Side-chain swaps in a minibinder against a carrier domain-containing protein

The target was a bacterial carrier domain-containing protein.

Target sequence: MSTLEHIKALLDSALGLNGRAQHFDRSTPLLGGVPELDSMAVVSLINEMEEQFDIVIDDDDVSAETFETVGALVDFVEHKNGA

Starting binder: SAEEIVEEILRKAEIALRAGRGKLLRFLYPDATPEEILEKIRRRARELGAEEFVRRYAPEFARFVRKRFGQ

Predicted starting complex, target first:
């Protein structure tokens, strides 16, 4: 599975979207576009990304820009995995 | 109970926010006080109901706390 497909599945799981993430693409807005993305959801997403991709994410590694779009989140994960 | 777990989550979120370790809880609301963020979390728990809120968030929130406070 591509990173994009992994992220879409993770978004469905973490946000409780029940398959709605299947229609997402890199340009899909997250912050401000997916109402399920709230303070508690961010915690779940970070933890699941760390687990699913076997990476370490510090609080200083993320910003609102990281969660602007699905593509930004994919790029973030790919950058961490590239180490 | 689920309600007791929700209250525990809120207490630990407050500790994280006041200790400066709540950045993940805050970045959607950069100007909000800890009290305002806690009220948003409490409102979400009311909207979902305590059991669903706990099912969705409690395991991952426990990991958040463990990582930041060493358990």
């Amino acid at each position: 599975m591509s990173t994009l497909e992994h992220i879409k599945a993770l978004l469905d799981s973490a946000l409780g979207l029940n398959g709605r993430a299947q229609h997402f693409d890199r340009s899909t807005p997250l912050l401000g576009g997916v109402p399920e993305l709230d303070s508690m959801a961010v915690v779940s997403l970070i933890n699941e990304m760390e687990e699913q991709f076997d990476i370490v994410i510090d609080d200083d590694d993320v910003s609102a820009e990281t969660f602007e779009t699905v593509g930004a989140l994919v790029d973030f994960v790919e950058h961490k995995n590239g180490a | 109970s689920a309600e007791e777990i929700v209250e525990e989550i809120l207490r630990k979120a407050e500790i994280a926010l006041r200790a400066g370790r709540g950045k993940l809880l805050r970045f959607l609301y950069p100007d909000a006080t800890p009290e305002e963020i806690l009220e948003k979390i409490r409102r979400r728990a009311r909207e979902l109901g305590a059991e669903e809120f706990v099912r969705r968030y409690a395991p991952e929130f426990a990991r958040f706390v463990r990582k930041r406070f060493g358990q």

Every structure and outcome here came from computed predictions, not from measurement.

In round 1, the I37→Y + R56→M variant was predicted to bind far worse than the starting design, which remained the reference (the best design so far, and the base for each round). Binder I37, in helix 3, had only grazed target S39, and binder R56, in helix 4, had brushed target A14, L15 and S44. The variant could not be placed reliably on the target, a loss those faint contacts did not explain.

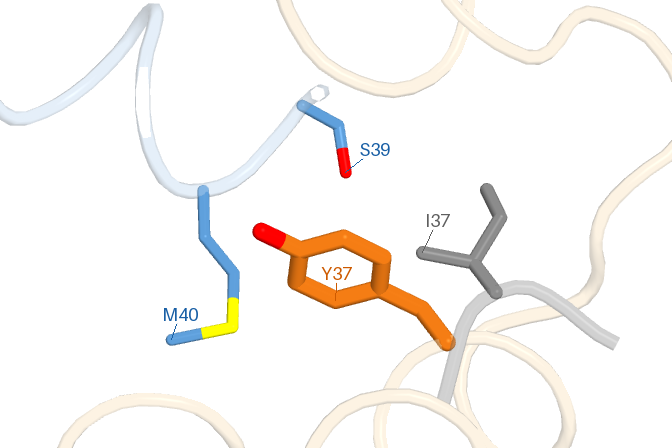
I37→Y near target S39 and M40, with the old side chain gray, the new one orange and target residues blue. Dashes in these pictures mark polar contacts in a single prediction; the discussion ignores those that don't recur across predictions.

After L25→F + L28→K in round 2, predicted binding was sharply reduced. Binder L25, in helix 2, had rested against target S39 and made a backbone hydrogen bond to it, while the binder's loop residue L28 had covered target L31, D38 and V42. No dependable complex emerged. The ring may have been too bulky, or the lysine's charge unwelcome beside hydrophobic residues.

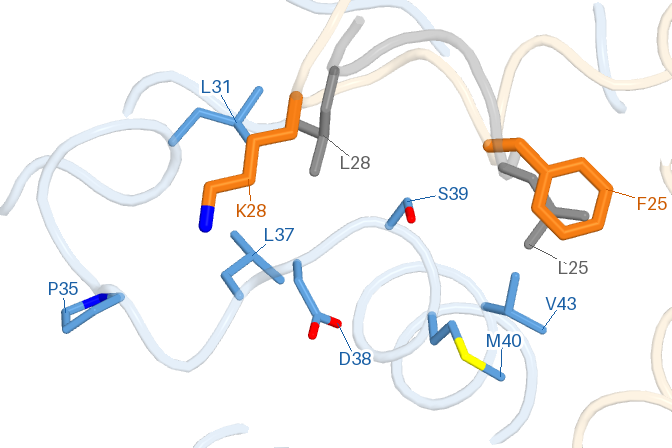
L25→F + L28→K beside target L31, D38, S39 and V43.

Under L28→A + E60→S in round 3, predicted affinity moved upward, and this variant became the reference. Binder A28 let go of target L31 and V42 but kept D38. In helix 4, binder S60 still lay against target S44 and N47. It lost the glutamate's hydrogen bonds to N47, but no longer held a negative charge near target E48 and E51.

Elsewhere, binder I9 reached target M40 and binder K23 gained hydrogen bonds to the backbone of target D59 and V62, while binder L24 left D59. Less repulsion, better seating or both could have accounted for the gain.

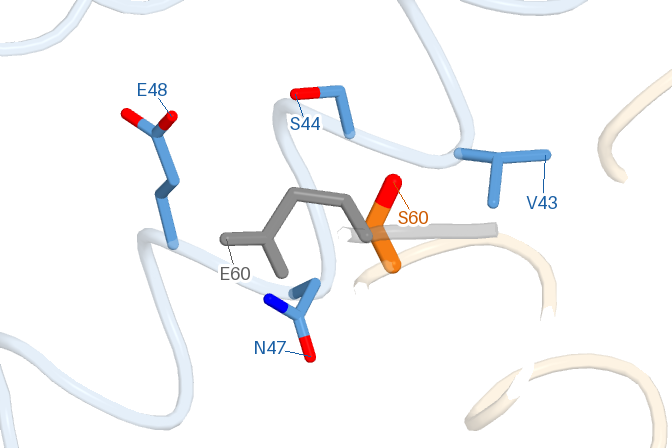
E60→S facing target V43, S44, N47 and E48.

Round 4, L25→A + R68→Y, left predicted affinity severely compromised. In the reference, binder L25 lay against target S39 and V43, and binder R68, in helix 4, formed a salt bridge with target D59. The variant found no convincing binding position. Alanine would have given up hydrophobic packing and tyrosine a charge pair, and either might have been responsible.

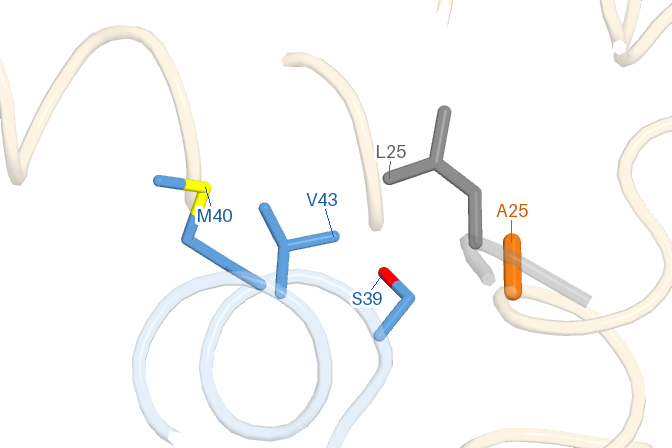
L25→A next to target S39, M40 and V43.

In round 5, F64→M likely made the binder much looser than the reference, going by the prediction. Binder F64, in helix 4, had leaned on target V43, and with methionine the bound arrangement became uncertain. Since this swap came alone and methionine is also hydrophobic, the position probably depended on the shape or rigidity of the ring.

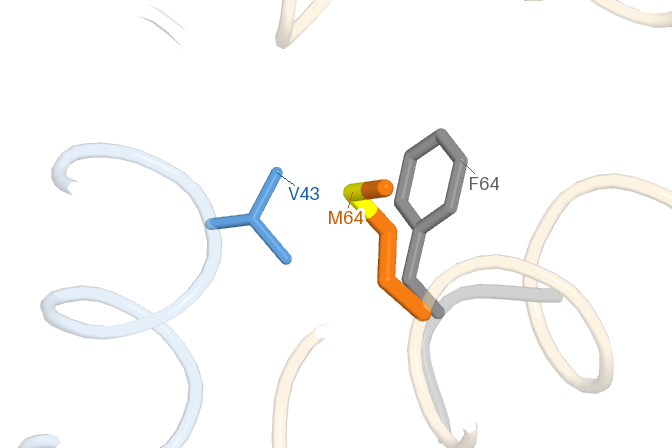
F64→M laid onto the reference pose, beside target V43.

The L25→S + I37→Y variant of round 6 was predicted to bind far worse, with no trustworthy placement on the target. Serine offered little to replace binder L25's packing against target S39 and V43, and tyrosine added bulk where binder I37 had just reached S39. Both positions had already featured in large losses, but always with a second swap, so the cause stayed unresolved.

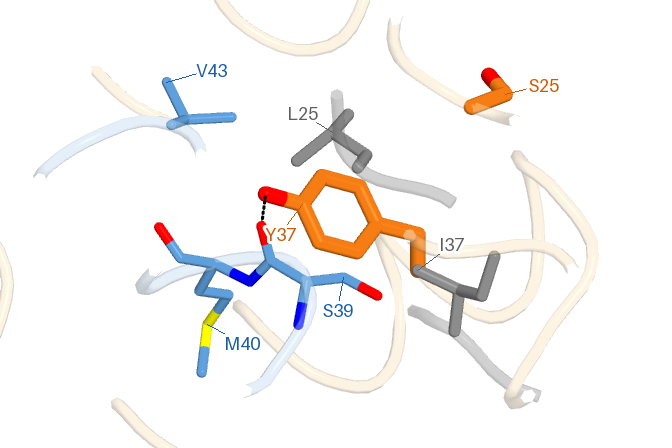
L25→S + I37→Y around target S39, M40 and V43.

Binding after A28→S + Y57→A in round 7 was greatly reduced in the prediction. Binder A28 had touched target D38, and binder Y57, in helix 4, had spread across target M40, A41 and S44. The variant had no well-defined complex. Removing that broad ring seemed the likelier cause, though the serine was not tested separately.

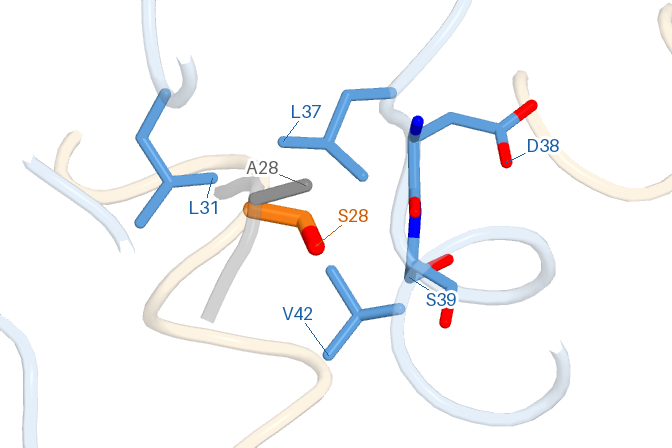
A28→S among target L31, L37, D38, S39 and V42.

Under R44→Y + R56→H in round 8, computed affinity moved steeply downward. Binder R44, in helix 3, had formed a salt bridge with target D38, whereas binder R56 had only skimmed target A14, L15, G16 and S44. The new contacts could not be modelled reliably. Tyrosine could not have supplied the charge that suited D38, but the histidine may also have hurt.

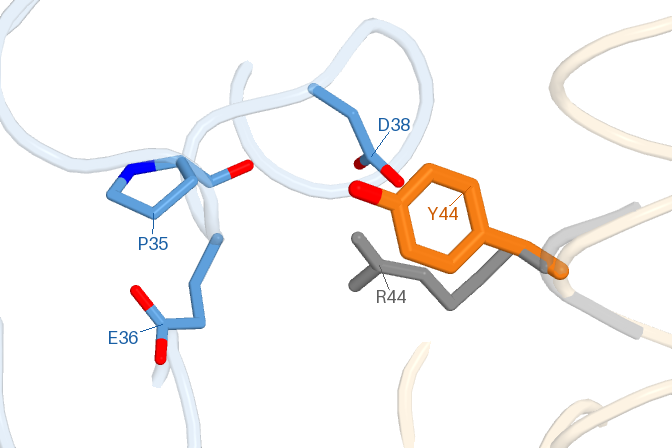
R44→Y laid onto the reference pose, near target P35, E36 and D38.

Round 9, R56→G alone, left predicted affinity badly compromised and the binder's position unsettled. Binder R56's light contact with target A14, L15, G16 and S44 did not explain so large a drop. Glycine tends to destabilize helices, so it may have weakened helix 4. Methionine and histidine here had also accompanied large losses, leaving open a role for arginine itself, perhaps as a positive charge near an acidic target.

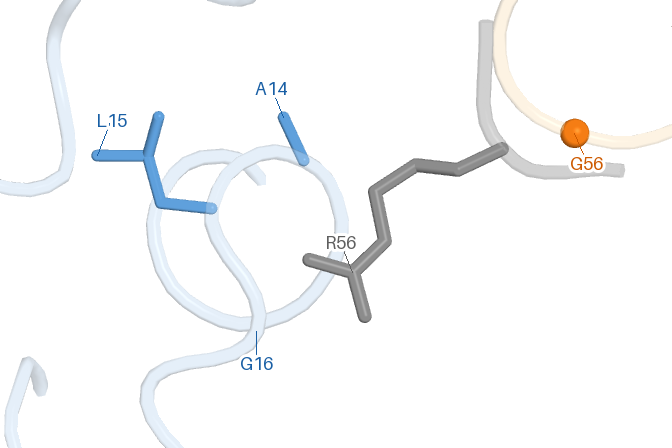
R56→G opposite target A14, L15 and G16.

In round 10, R44→K + S60→A was expected to make the binder neither tighter nor looser, and the reference stayed. Binder K44 kept the salt bridge to target D38 and also packed against it, while binder A60 met target S44 and N47 as serine had. This suggested that either positive residue could serve at binder position 44, and that the hydroxyl at 60 was dispensable.

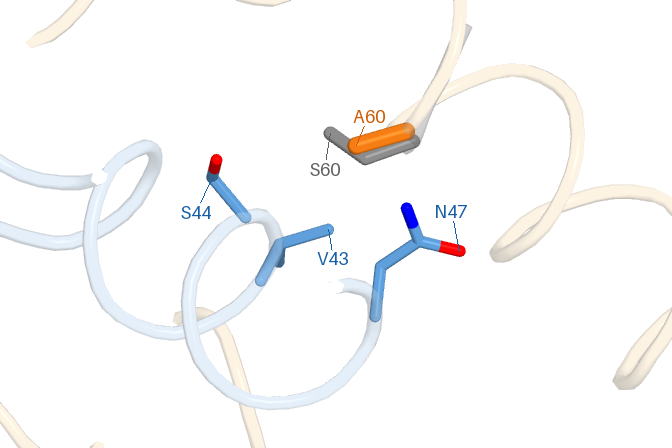
S60→A facing target V43, S44 and N47.

The A28→L + Y29→N variant of round 11 was predicted to bind worse. In the binder's loop, L28 regained target L31 and V42, but N29 only grazed target S39 where Y29 had rested on target D38. Binder S60 gained a hydrogen bond to target S44. However, binder I9 left target M40, and binder K23 lost its bonds to the backbone of target D59 and V62. Those contacts had appeared when L28 was removed, hinting that leucine hindered seating, although N29 may have shared the blame.

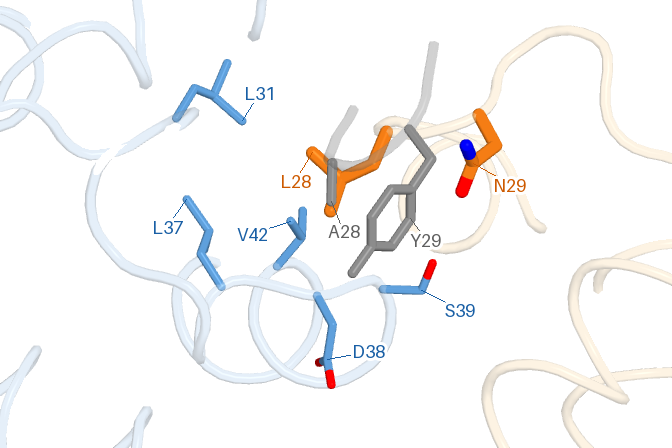
A28→L + Y29→N beside target L31, D38, S39 and V42.

After K23→R + I41→R in round 12, predicted binding was heavily reduced, and no credible complex formed. Binder K23, in helix 2, had hydrogen-bonded to the backbone of target D59 and V62, and binder I41, in helix 3, had pressed against target M40. Putting a charge against methionine looked the harsher change, but arginine might also have fitted the lysine's backbone site poorly.

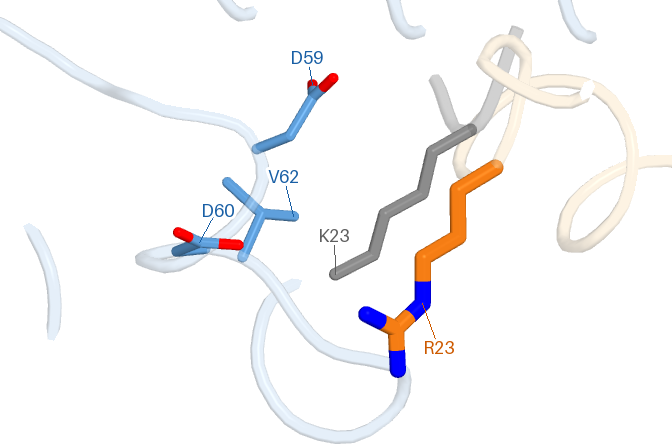
K23→R near target D59, D60 and V62.

Under F27→I in round 13, predicted affinity rose, and the swap joined the reference. In helix 2, binder I27 kept the ring's contacts with target V42, V62, S63 and F67 and dropped A64, while binder L24 regained target D59. The smaller, branched side chain probably fitted this largely hydrophobic patch more comfortably, even though it reached less of it.

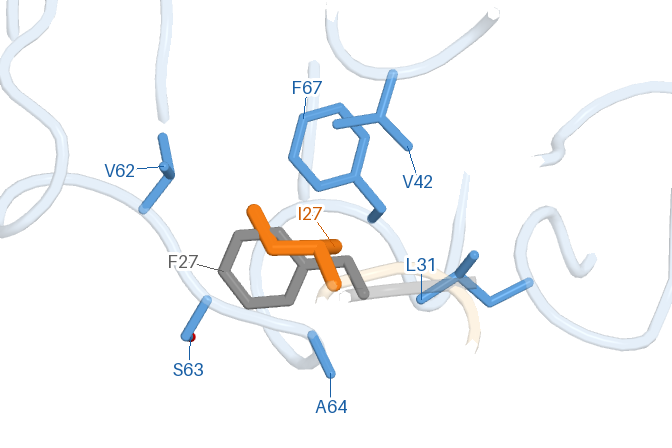
F27→I among target V42, V62, S63, A64 and F67.

Round 14, S60→L, left computed affinity severely compromised. Binder L60 touched target S44, N47 and now E48, and made a backbone hydrogen bond to N47, but binder R63 lost its own hydrogen bond to that residue. Given that serine and alanine had both been tolerated, leucine probably crowded a spot where helix 4 needed to sit close.

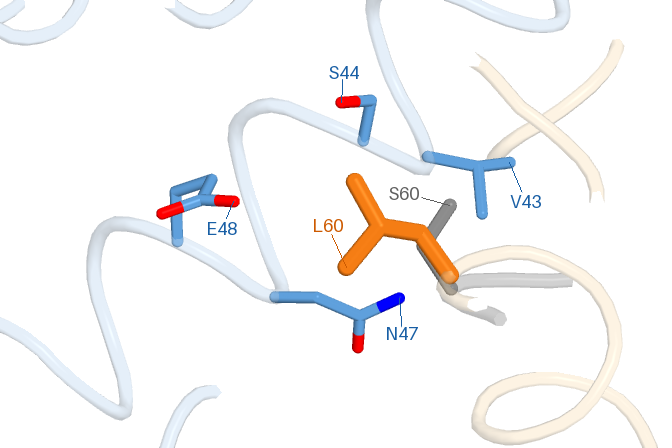
S60→L facing target V43, S44, N47 and E48.

In round 15, R44→K + Y57→F likely made the modelled binder neither tighter nor looser, and neither swap was kept. Binder K44 preserved the salt bridge to target D38, added packing there, and bonded to the backbone of target E36 instead of P35. Binder F57 covered target M40, A41 and S44 just as tyrosine had, suggesting that the ring mattered more than its hydroxyl.

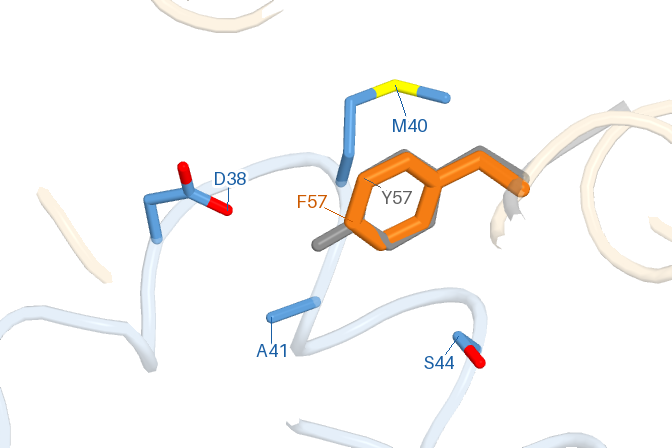
Y57→F over target D38, M40, A41 and S44.

The I27→E + R44→A variant of round 16 was predicted to bind far worse and had no reliable binding position. It put an acid where binder I27 had met target V42, V62, S63 and F67, and removed the arginine that had held target D38 and the backbone of P35. Either burying a charge or losing the salt bridge could have been costly.

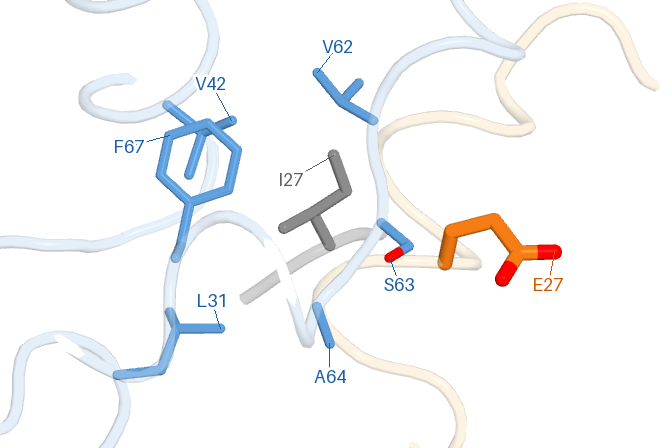
I27→E laid onto the reference pose, among target V42, V62, S63 and F67.

Predicted binding after V65→W + K67→R in round 17 was improved, and both helix 4 swaps entered the reference. Binder R67 kept the salt bridge to target E50 and added a hydrogen bond to the backbone of target I57. Binder position 65 made no lasting target contact as either residue. The new bond was the visible difference, but an indirect effect of tryptophan was also possible.

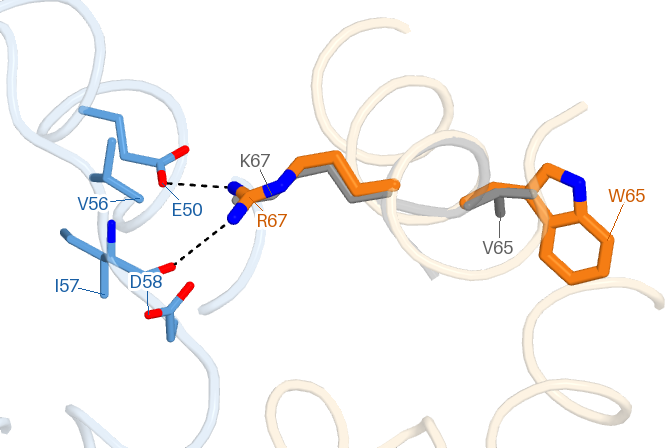
V65→W + K67→R with target E50, V56, I57 and D58.

Under F53→Y + F61→D in round 18, predicted affinity fell steeply. Both phenylalanines, in binder helix 4, had lain against target M40. Binder Y53 still did, but D61 no longer engaged the target. Binder S60 lost target S44 and N47, and binder R63 lost a salt bridge to target E50. Meanwhile binder F64 reached target N47, and binder R68 picked up E50 and the backbone of target I57. An acid at this hydrophobic site probably shifted the helix, though neither swap was tested alone.

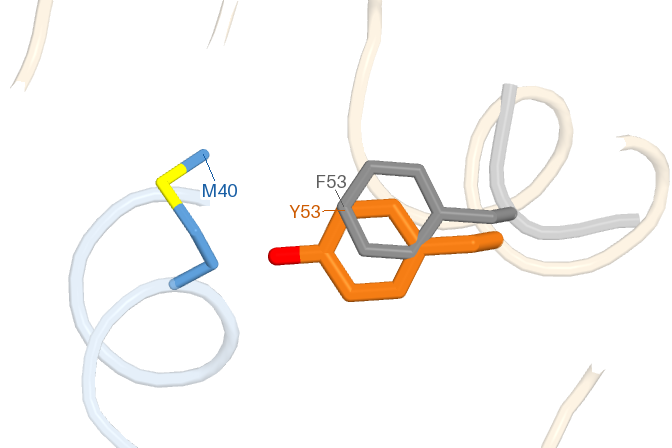
F53→Y beside target M40.

Round 19, K40→R + R67→K, left predicted affinity essentially unaltered, so the reference stood. Binder position 40, in helix 3, had no persistent target contact either way. Binder K67 kept both the salt bridge to target E50 and the bond to the backbone of target I57. That bond therefore did not require arginine, hinting that binder W65 had contributed in round 17 in a way the contacts did not explain.

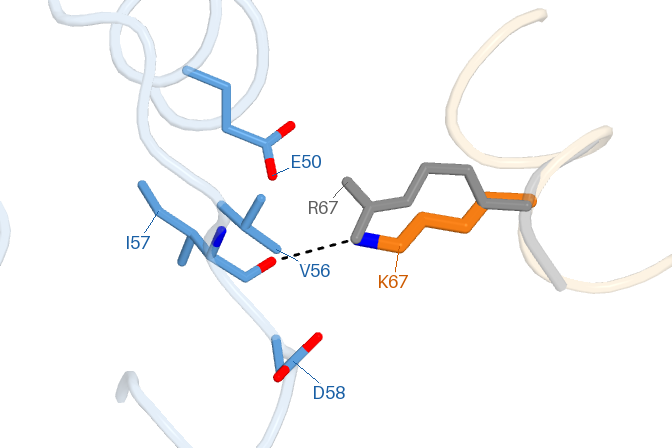
R67→K near target E50, V56, I57 and D58.

The best design overall was the round 17 variant, carrying F27→I + L28→A + E60→S + V65→W + K67→R. It was predicted to bind far better than the start, with a confidently modelled interface.

Final binder: SAEEIVEEILRKAEIALRAGRGKLLRIAYPDATPEEILEKIRRRARELGAEEFVRRYAPSFARFWRRRFGQ

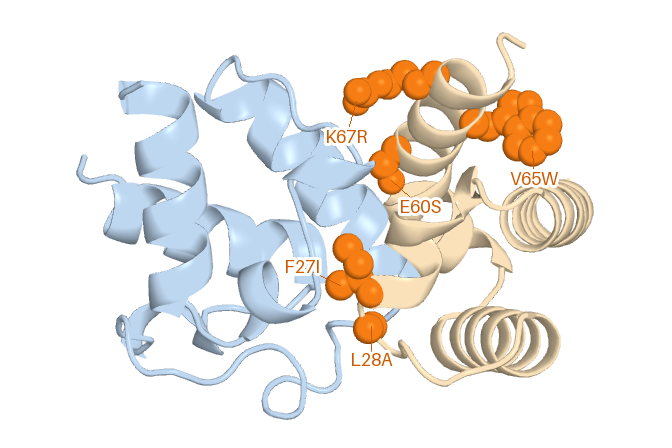
The whole final complex, with the target pale blue, the binder pale orange and side chains that differ from the start as orange spheres.

For this target, the predictions favored a hydrophobic center. Binder I9, I41, F53, Y57 and F61 surrounded target M40, with phenylalanine also accepted at 57. Binder L25 and F64 covered target V43, and isoleucine at binder position 27 suited target V42, V62 and F67 better than phenylalanine. Small side chains were favored at binder position 28 (alanine) and 60 (serine or alanine).

Around that center, the predictions favored positive charges facing the target's acids: binder R44 or K44 at target D38, binder R63 and R67 or K67 at target E50, and binder R68 at target D59, with binder K23 holding the nearby target backbone. Binder R56 and W65 seemed worth keeping despite little direct contact.

The clearest things to avoid in the binder, each predicted to be costly alone, were glycine at 56, leucine at 60 and methionine at 64. Paired swaps argued less directly against charges at 27, 41 or 61, replacing L25, stripping the ring from 57, and removing the positive charge at 44 or 68.